The target was a bacterial polymerase nucleotidyl transferase domain-containing protein.

Target sequence: MMTKTFVLNFLSSHKQLLKEKYDVEKIGLFGSYATDNQKESSDIDIIVQMPSDFDKYYDLKEFLETKLEKRVDLGLEKNLRKLIENKVKNEIIYV

Starting minibinder sequence: SSLLEVGRRIAERAFRQAPGDEELRRKAEGFLEAMEILQEKARRGTLTRQNRRMIDFVLEKGPKDPDLVIEFMEQQPEKIRRQ

Modelled complex:
């Protein structure tokens, strides 16, 4: 089963690629994977700081889904305030 | 529900989560225009692959993160028209 540690190591080892190809400045894991509460059907919740460029955002989402072989729910850090109200602030692990 | 109706519900959710955010309200105008253009293209059968990616994004993220959807979509009307 996909684990928190596997996802974090993947993100960390690709950080330079993500910056160069998608202009990602920060990337983190949150949600069920960050708290070790994931199921096999769980989406991987990832937050990024990057420009509001739809094509780059969606290309990044597809890249992550391809490499991790799981659905990825990708959020932007600039919108984090609203996510914090719902579930997220104390759960984000940045790499 | 039509794409425009979906868009209106997303905007209303964003306004409830950030009352008094005037910038968000102005951005929502561009977002709703984008949804209207996509709705017309769907009706005419002229949606492109990129149009479908935008629709999928709106439907998937809108309930969870309406302001993210507004942020990405507010600048898209001209791009969608050209596609």
């Amino acid at each position: 089963m996909m684990t928190k540690t596997f996802v974090l190591n993947f993100l960390s080892s690709h950080k330079q690629l993500l910056k160069e190809k998608y202009d990602v400045e920060k990337i983190g894991l949150f949600g069920s994977y960050a708290t070790d509460n994931q199921k096999e059907s769980s989406d991987i919740d990832i937050i990024v700081q990057m420009p509001s460029d739809f094509d780059k955002y969606y290309d990044l989402k597809e890249f992550l889904e391809t490499k991790l072989e799981k659905r990825v729910d990708l959020g932007l850090e600039k919108n984090l305030r609203k996510l914090i109200e719902n579930k997220v602030k104390n759960e984000i692990i940045y790499v | 529900s039509s794409l425009l109706e979906v868009g209106r519900r997303i905007a209303e959710r964003a306004f409830r989560q950030a009352p008094g955010d005037e910038e968000l309200r102005r951005k929502a105008e561009g977002f709703l225009e984008a949804m209207e253009i996509l709705q017309e293209k769907a009706r005419r059968g002229t949606l492109t692959r990129q149009n479908r990616r935008m629709i999928d994004f709106v439907l998937e993220k809108g309930p969870k993160d309406p302001d993210l959807v507004i942020e990405f979509m507010e600048q898209q009307p001209e791009k969608i028209r050209r596609q």

All structures and binding outcomes described here were predicted by computation, and none was measured.

## Trial 1: F72Y

The mutation F72Y ranked far worse than the starting design, which remained the template, the best design so far. In helix 4 of the binder, F72 had rested against target S52, D53, F54, Y57 and L76. With tyrosine there, no reliable bound arrangement was predicted. Tyrosine adds only a hydroxyl group, so this partly hydrophobic patch may have lacked the room or the hydrogen-bond partner to accept it.

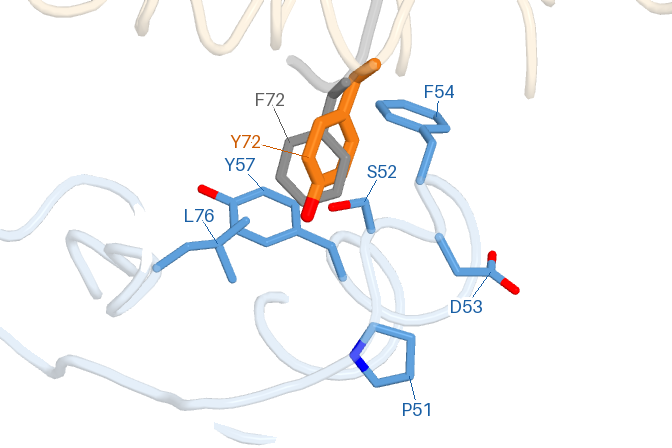
F72Y beside target P51, S52, D53, F54, Y57 and L76, with the old side chain in gray, the new one in orange and target residues in blue. Dashes in these pictures mark polar contacts in a single prediction; the text follows the consensus of the predictions, so the two can differ.

## Trial 2: A18V/D65P

The predicted effect of the loop mutations A18V/D65P was negative, and the template was kept. Binder position 18 made no lasting target contact as either residue, while proline gave up the faint touch of D65 on target N79 and L83. Binder D67 now met L83, but binder K61 lost its hydrogen bond to the target L74 backbone and F72 parted from target D53. Proline restricts the backbone and might have shifted the neighboring helices, although its effect could not be separated from that of A18V.

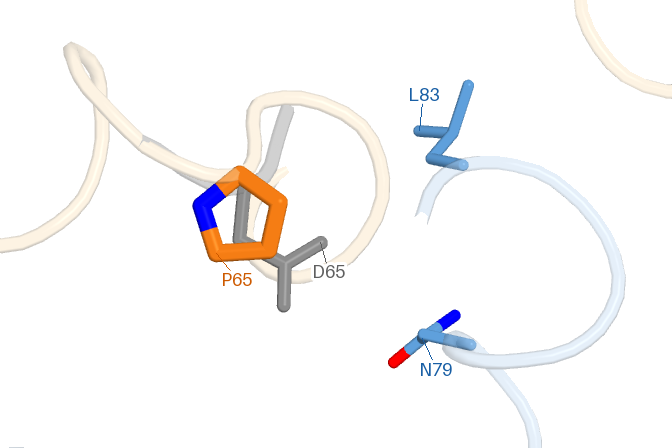
D65P with target N79 and L83.

## Trial 3: R53M/K64R

R53M/K64R, both in helix 3, ranked far worse and was set aside. Binder R53 had lain against target F54 and Y58 while forming salt bridges with D59 and E62, and binder K64 had paired with target D73. The variant could not be placed on the target with confidence. Methionine can mimic arginine's greasy stem but not its charged tip, whereas K64R preserves charge. This made R53M the likelier cause, though neither mutation was tested alone.

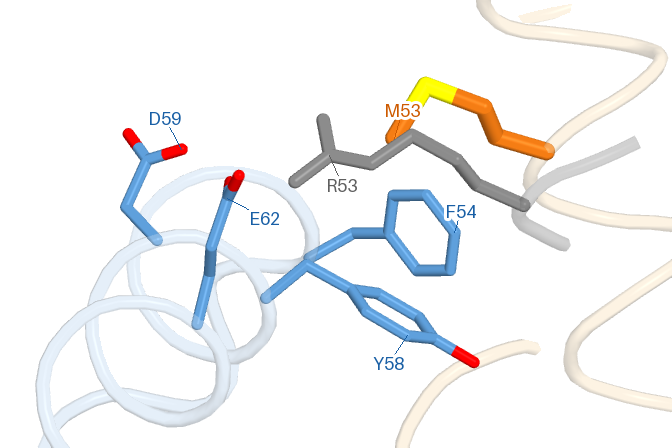
R53M with target F54, Y58, D59 and E62.

## Trial 4: F57R

F57R had a strongly negative predicted effect, leaving the template unchanged. From helix 3, binder F57 had nestled among the aromatic rings of target F54, Y57 and Y58. The arginine variant gave no dependable model of the complex. Burying a charge among these rings would probably cost favorable interactions with water, in addition to the loss of ring-to-ring packing.

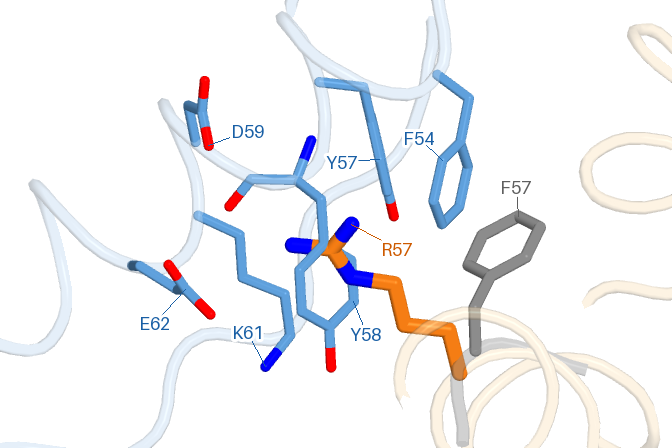
F57R, with the variant overlaid on the template's pose, near target F54, Y57, Y58, D59, K61 and E62.

## Trial 5: E71D/M73L

The helix 4 pair E71D/M73L ranked better and became the template. Shortening the acid at binder position 71 exchanged a salt bridge with target K78 for a hydrogen bond to target N79. Neither methionine nor leucine at position 73 touched the target consistently, and binder R53 lost its contact with target F54. These changes did not readily explain the gain, which could have come from either mutation.

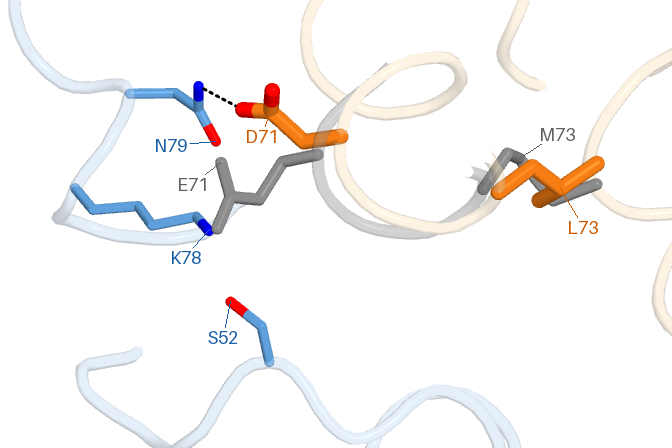
E71D/M73L with target S52, K78 and N79.

## Trial 6: F57Y

F57Y ranked worse than the new template and was not retained. The binder's tyrosine still lay against target F54, Y57 and Y58, as phenylalanine had, but the hydrogen bond from binder K61 to the target L74 backbone disappeared. Keeping the ring thus preserved the aromatic cluster. The extra hydroxyl may have been awkward to bury, or may have nudged helix 3 out of position.

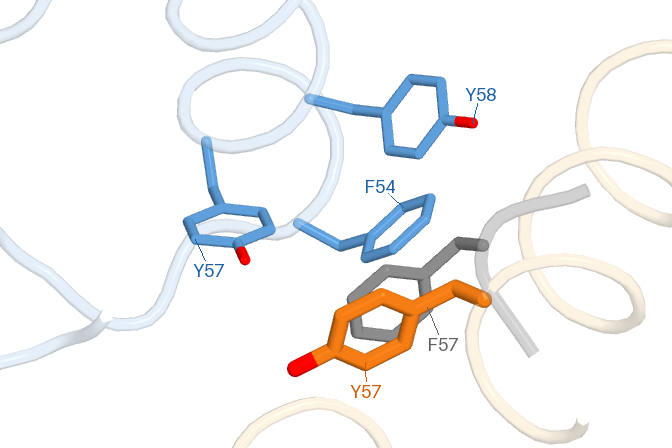
Binder F57Y with target F54, Y57 and Y58.

## Trial 7: K61L/L68M

For K61L/L68M the predicted effect was strongly negative, so the template stood. Binder K61 in helix 3 had engaged target D73 and the L74 backbone, whereas leucine merely grazed target Y57. In helix 4, methionine at position 68 met target Y57 and N79 in place of L76. Binder E60 also lost its salt bridge with the target's K61.

Contacts gained between binder R53 and target F54, and between binder D71 and target K78, evidently did not compensate. The lost polar interactions, the altered packing or both could have been responsible.

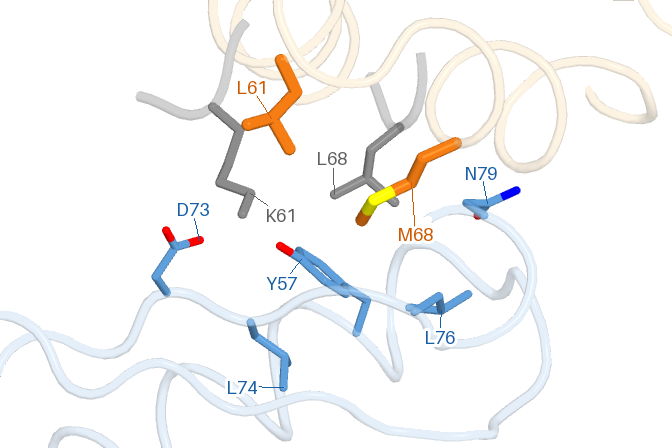
K61L/L68M with target Y57, D73, L74, L76 and N79.

## Trial 8: F72L

F72L had a positive predicted effect and was carried forward. Leucine reached the same target residues as phenylalanine: S52, D53, F54, Y57 and L76. Around it, binder L68 gained contact with target Y57, and binder D71 moved its hydrogen bond from target N79 to S52. The gain came despite binder K27 approaching the similarly charged target K78. Read alongside F72Y, the result suggested that a smaller hydrophobic side chain fitted this patch more comfortably and let helix 4 settle against it.

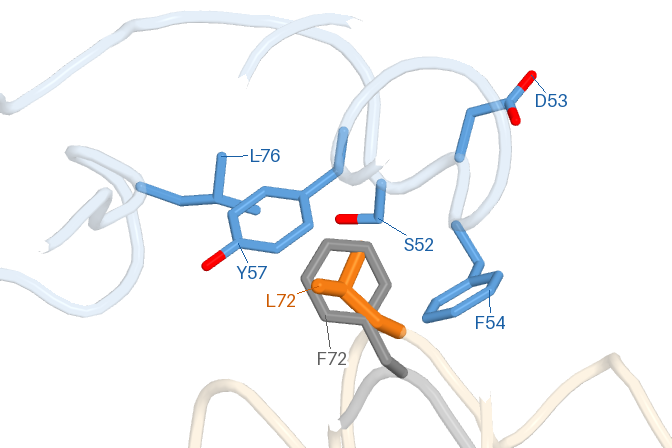
F72L with target S52, D53, F54, Y57 and L76.

## Trial 9: K61R

K61R ranked about level with the template, which kept its lysine. Arginine preserved the salt bridge with target D73 and the hydrogen bond to the L74 backbone, and added a hydrogen bond to target Y57. However, binder R53 lost its pairing with target E62, binder L72 left target D53, and binder D65 came close to the like charge of D73. The gains and losses may have canceled, or this position may simply have mattered little.

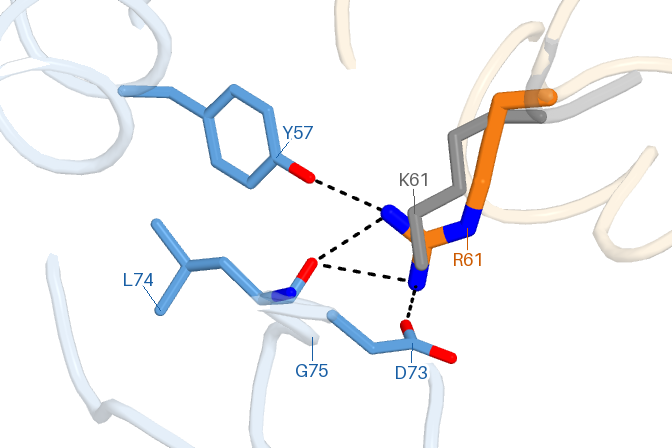
K61R with target Y57, D73, L74 and G75.

## Trial 10: K64R/D71L

The predicted effect of K64R/D71L was roughly neutral, and neither mutation was adopted. Arginine at binder position 64 did not maintain the lysine's salt bridge with target D73. Leucine at position 71 replaced the aspartate's polar links to target S52 and K78 with packing against S52 and L76.

Binder K27 no longer sat near target K78, while the contacts of binder K61 with target L74 and binder L72 with target D53 lapsed. New packing and reduced repulsion plausibly offset these losses.

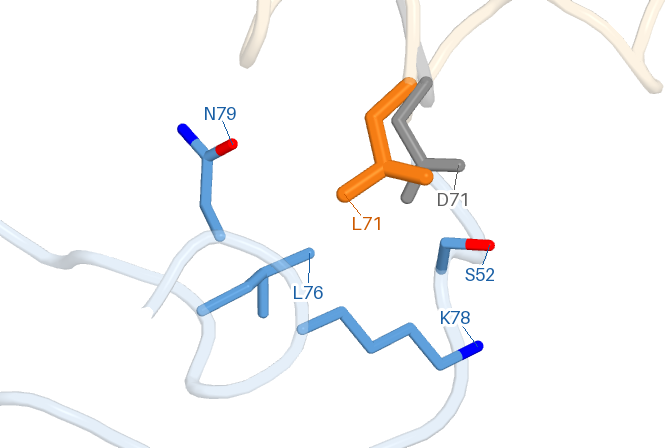
D71L with target S52, L76, K78 and N79.

## Trial 11: E60Y/K61E

E60Y/K61E, at adjacent positions in helix 3, ranked worse and was dropped. Tyrosine turned the salt bridge between binder E60 and target R71 into a hydrogen bond. Glutamate at position 61 found no stable partner where lysine had engaged target D73 and the L74 backbone, and binder L72 lost touch with target D53. Poorer charge complementarity was a reasonable explanation, but this trial could not apportion it between the mutations.

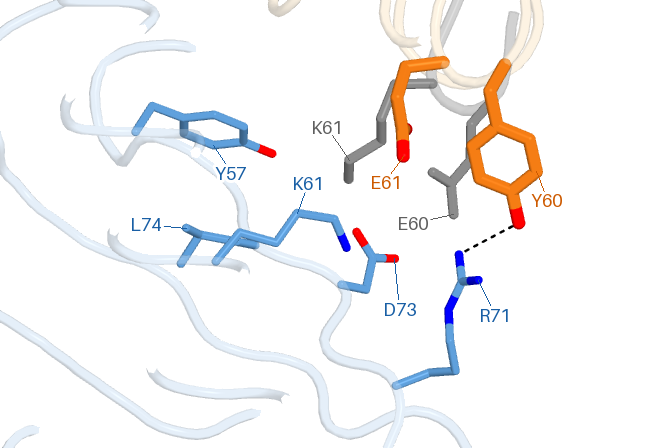
Binder E60Y/K61E with target Y57, K61, R71, D73 and L74.

## Trial 12: D71E/Q75N

With D71E/Q75N the predicted effect was positive, and this variant became the template. Binder position 71 returned to its starting glutamate, keeping the aspartate's interactions with target S52 and K78 and adding packing against S52. In the loop after helix 4, N75 formed a hydrogen bond to the S52 backbone, where Q75 had made no persistent contact.

Binder R53 gained a salt bridge with target D55, although binder K61, L72 and L73 lost contacts with target L74, D53 and F54, respectively. Together, the longer acid and shorter amide appeared to fit better around S52.

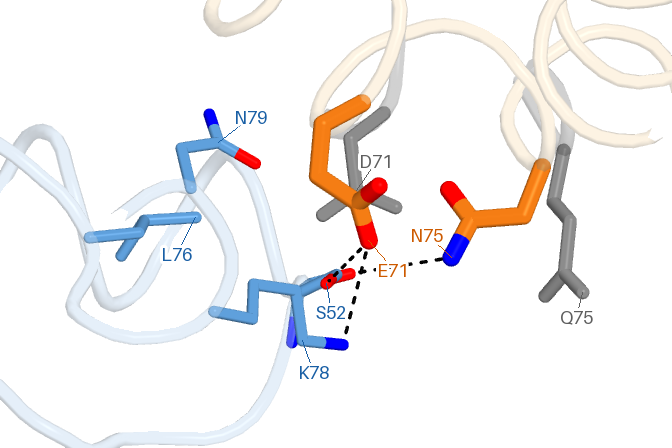
D71E/Q75N with target S52, L76, K78 and N79.

## Trial 13: L72P

L72P ranked far worse, and leucine stayed in the template. Proline still touched target Y57 and L76 but no longer reached S52 or F54. Binder E71 made additional contacts, yet binder R53 parted from target F54, L68 from target Y57, and D21 from its salt-bridge partner, target R81. Proline lacks the backbone NH that a helix uses for hydrogen bonding, so distortion of helix 4 probably compounded the loss of packing.

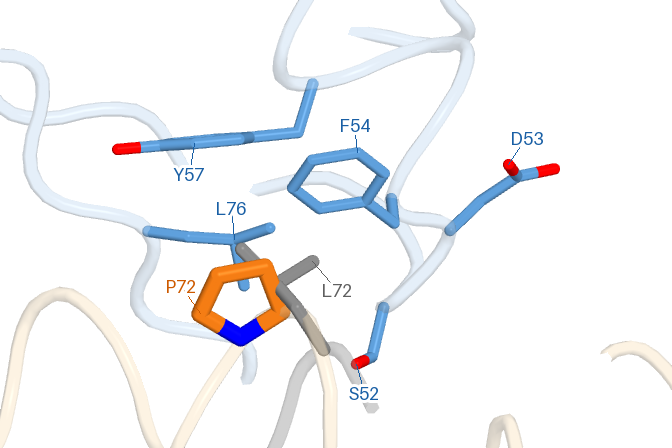
L72P with target S52, D53, F54, Y57 and L76.

## Trial 14: E71P/L73S

E71P/L73S produced a large negative predicted effect and was discarded. Binder E71 had engaged target S52 and K78, while L73 had only brushed target F54. The variant's placement was too uncertain for new contacts to be assigned. Since the acid at position 71 had been replaced without net cost in trial 10, damage to helix 4 seemed a likelier cause than lost charge. Proline disrupts helices and serine supports them less well than leucine, so either could have contributed.

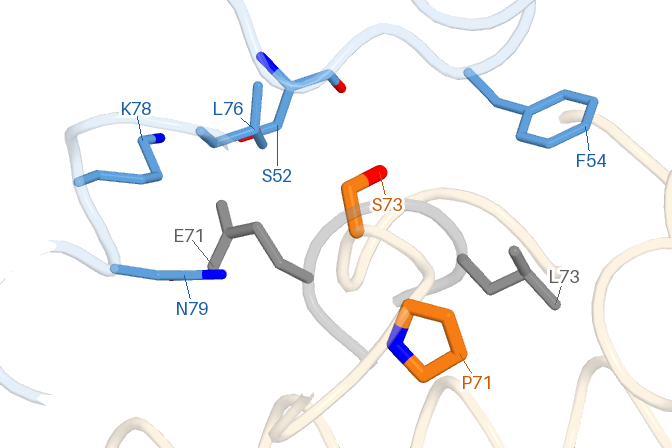
E71P/L73S, with the variant overlaid on the template's pose, near target S52, F54, L76, K78 and N79.

## Trial 15: Q76I/K79I

In helix 5, Q76I/K79I ranked worse and did not replace the template. Binder Q76 had lightly touched target F54, and K79 had formed a salt bridge with target D55. Neither isoleucine held a contact.

Binder Q50 and L73 picked up contacts with target D55 and F54, respectively, but the links from binder D21 to target R81, R53 to target D55 and N75 to target S52 were lost. Hydrophobic side chains seemed a poor match for the polar network around D55.

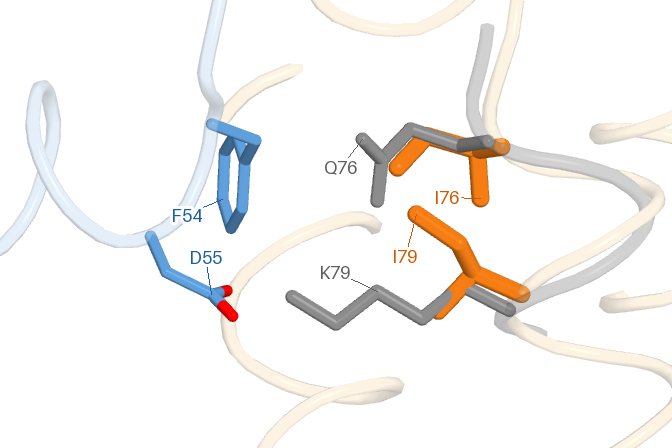
Q76I/K79I with target F54 and D55.

## Trial 16: Q76R/K79Q

At the same positions, Q76R/K79Q had a negative predicted effect, and the template was retained. Binder R76 formed a new salt bridge with target D53, while Q79 held target D55 through a hydrogen bond in place of the lysine's salt bridge. As in the preceding trial, binder R53 lost D55 and binder N75 lost the target S52 backbone. Moving the positive charge along the helix apparently disturbed more than the new pairing repaid.

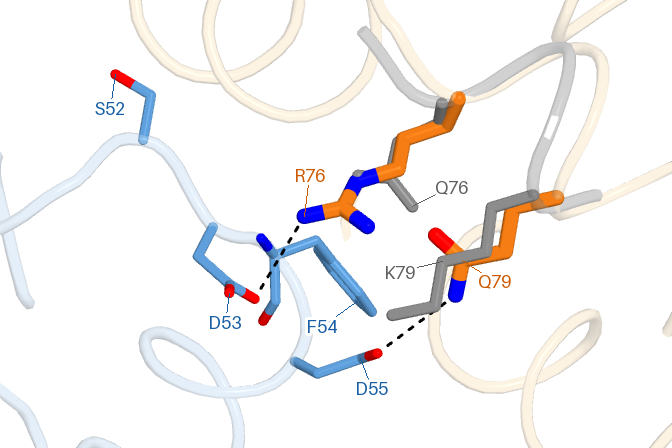
Q76R/K79Q with target S52, D53, F54 and D55.

## Trial 17: K61E

K61E on its own ranked about the same as the template and was not taken up. The binder's salt bridge with target D73 gave way to a close approach of like charges, so the contacts did not explain the tolerance. Along with K61R, the result implied that the charge here contributed little. It also cast suspicion on E60Y in trial 11, though that trial used an earlier template in which K61 still bonded to the target L74 backbone.

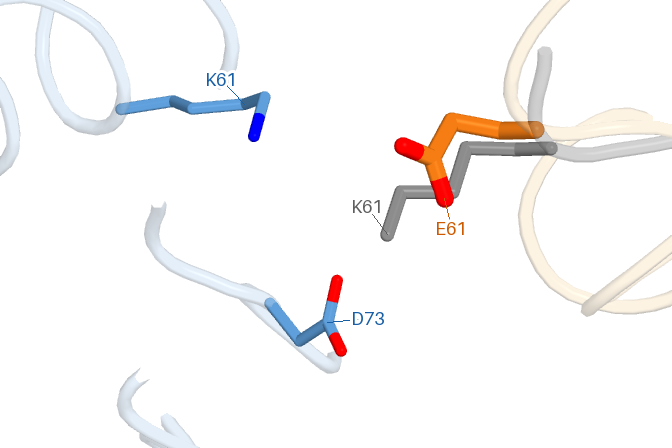
Binder K61E with target K61 and D73.

## Trial 18: P66I

The predicted effect of P66I was negative, and proline was kept. At the start of helix 4, binder P66 had just skimmed target K82, and isoleucine made no sustained contact. Binder L73 gained packing against target F54, but the salt bridges from binder D21 to target R81 and binder R53 to target D55 disappeared. Proline often suits the first turn of a helix, so its value here may have lain in shaping the binder.

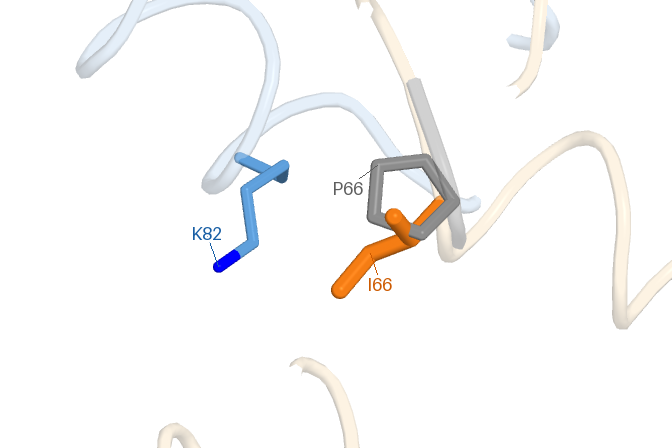
P66I with target K82.

## The best-ranked design

The template from trial 12 was the best design overall and ranked far better than the start, with a confidently predicted interface. Its net mutations were F72L/M73L/Q75N.

Final sequence: SSLLEVGRRIAERAFRQAPGDEELRRKAEGFLEAMEILQEKARRGTLTRQNRRMIDFVLEKGPKDPDLVIELLENQPEKIRRQ

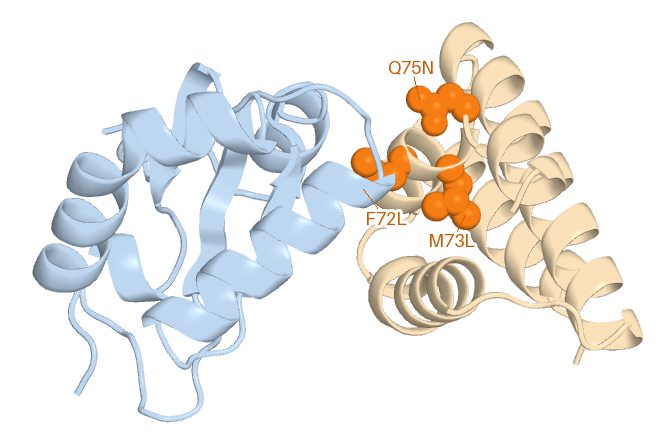
The whole final complex, with the target in pale blue, the binder in pale orange and side chains that differ from the start as orange spheres.

## What the target favored

The predictions favored a hydrophobic center covering target F54, Y57, Y58 and L76, supplied by binder M54, F57, L68, L72 and the stem of R53. Single mutations gave the clearest evidence. Position 57 preferred phenylalanine to tyrosine and especially to arginine, while position 72 preferred leucine to phenylalanine and fared very poorly with tyrosine or proline.

Around that center, the favored design matched target D55, D59 and E62 with binder R53, with K79 also pairing with D55. Binder E71 and N75 engaged target S52, and binder D21, E60 and E71 paired with target R81, R71 and K78, respectively. Support for these polar residues was less direct, coming from paired mutations or modeled contacts alone, and binder position 61 tolerated either charge despite its salt bridge.

The predictions argued against adding hydroxyls or charge to the center, removing the positive charges facing the target's acidic patch, or placing proline within helix 4, while favoring the proline at its start.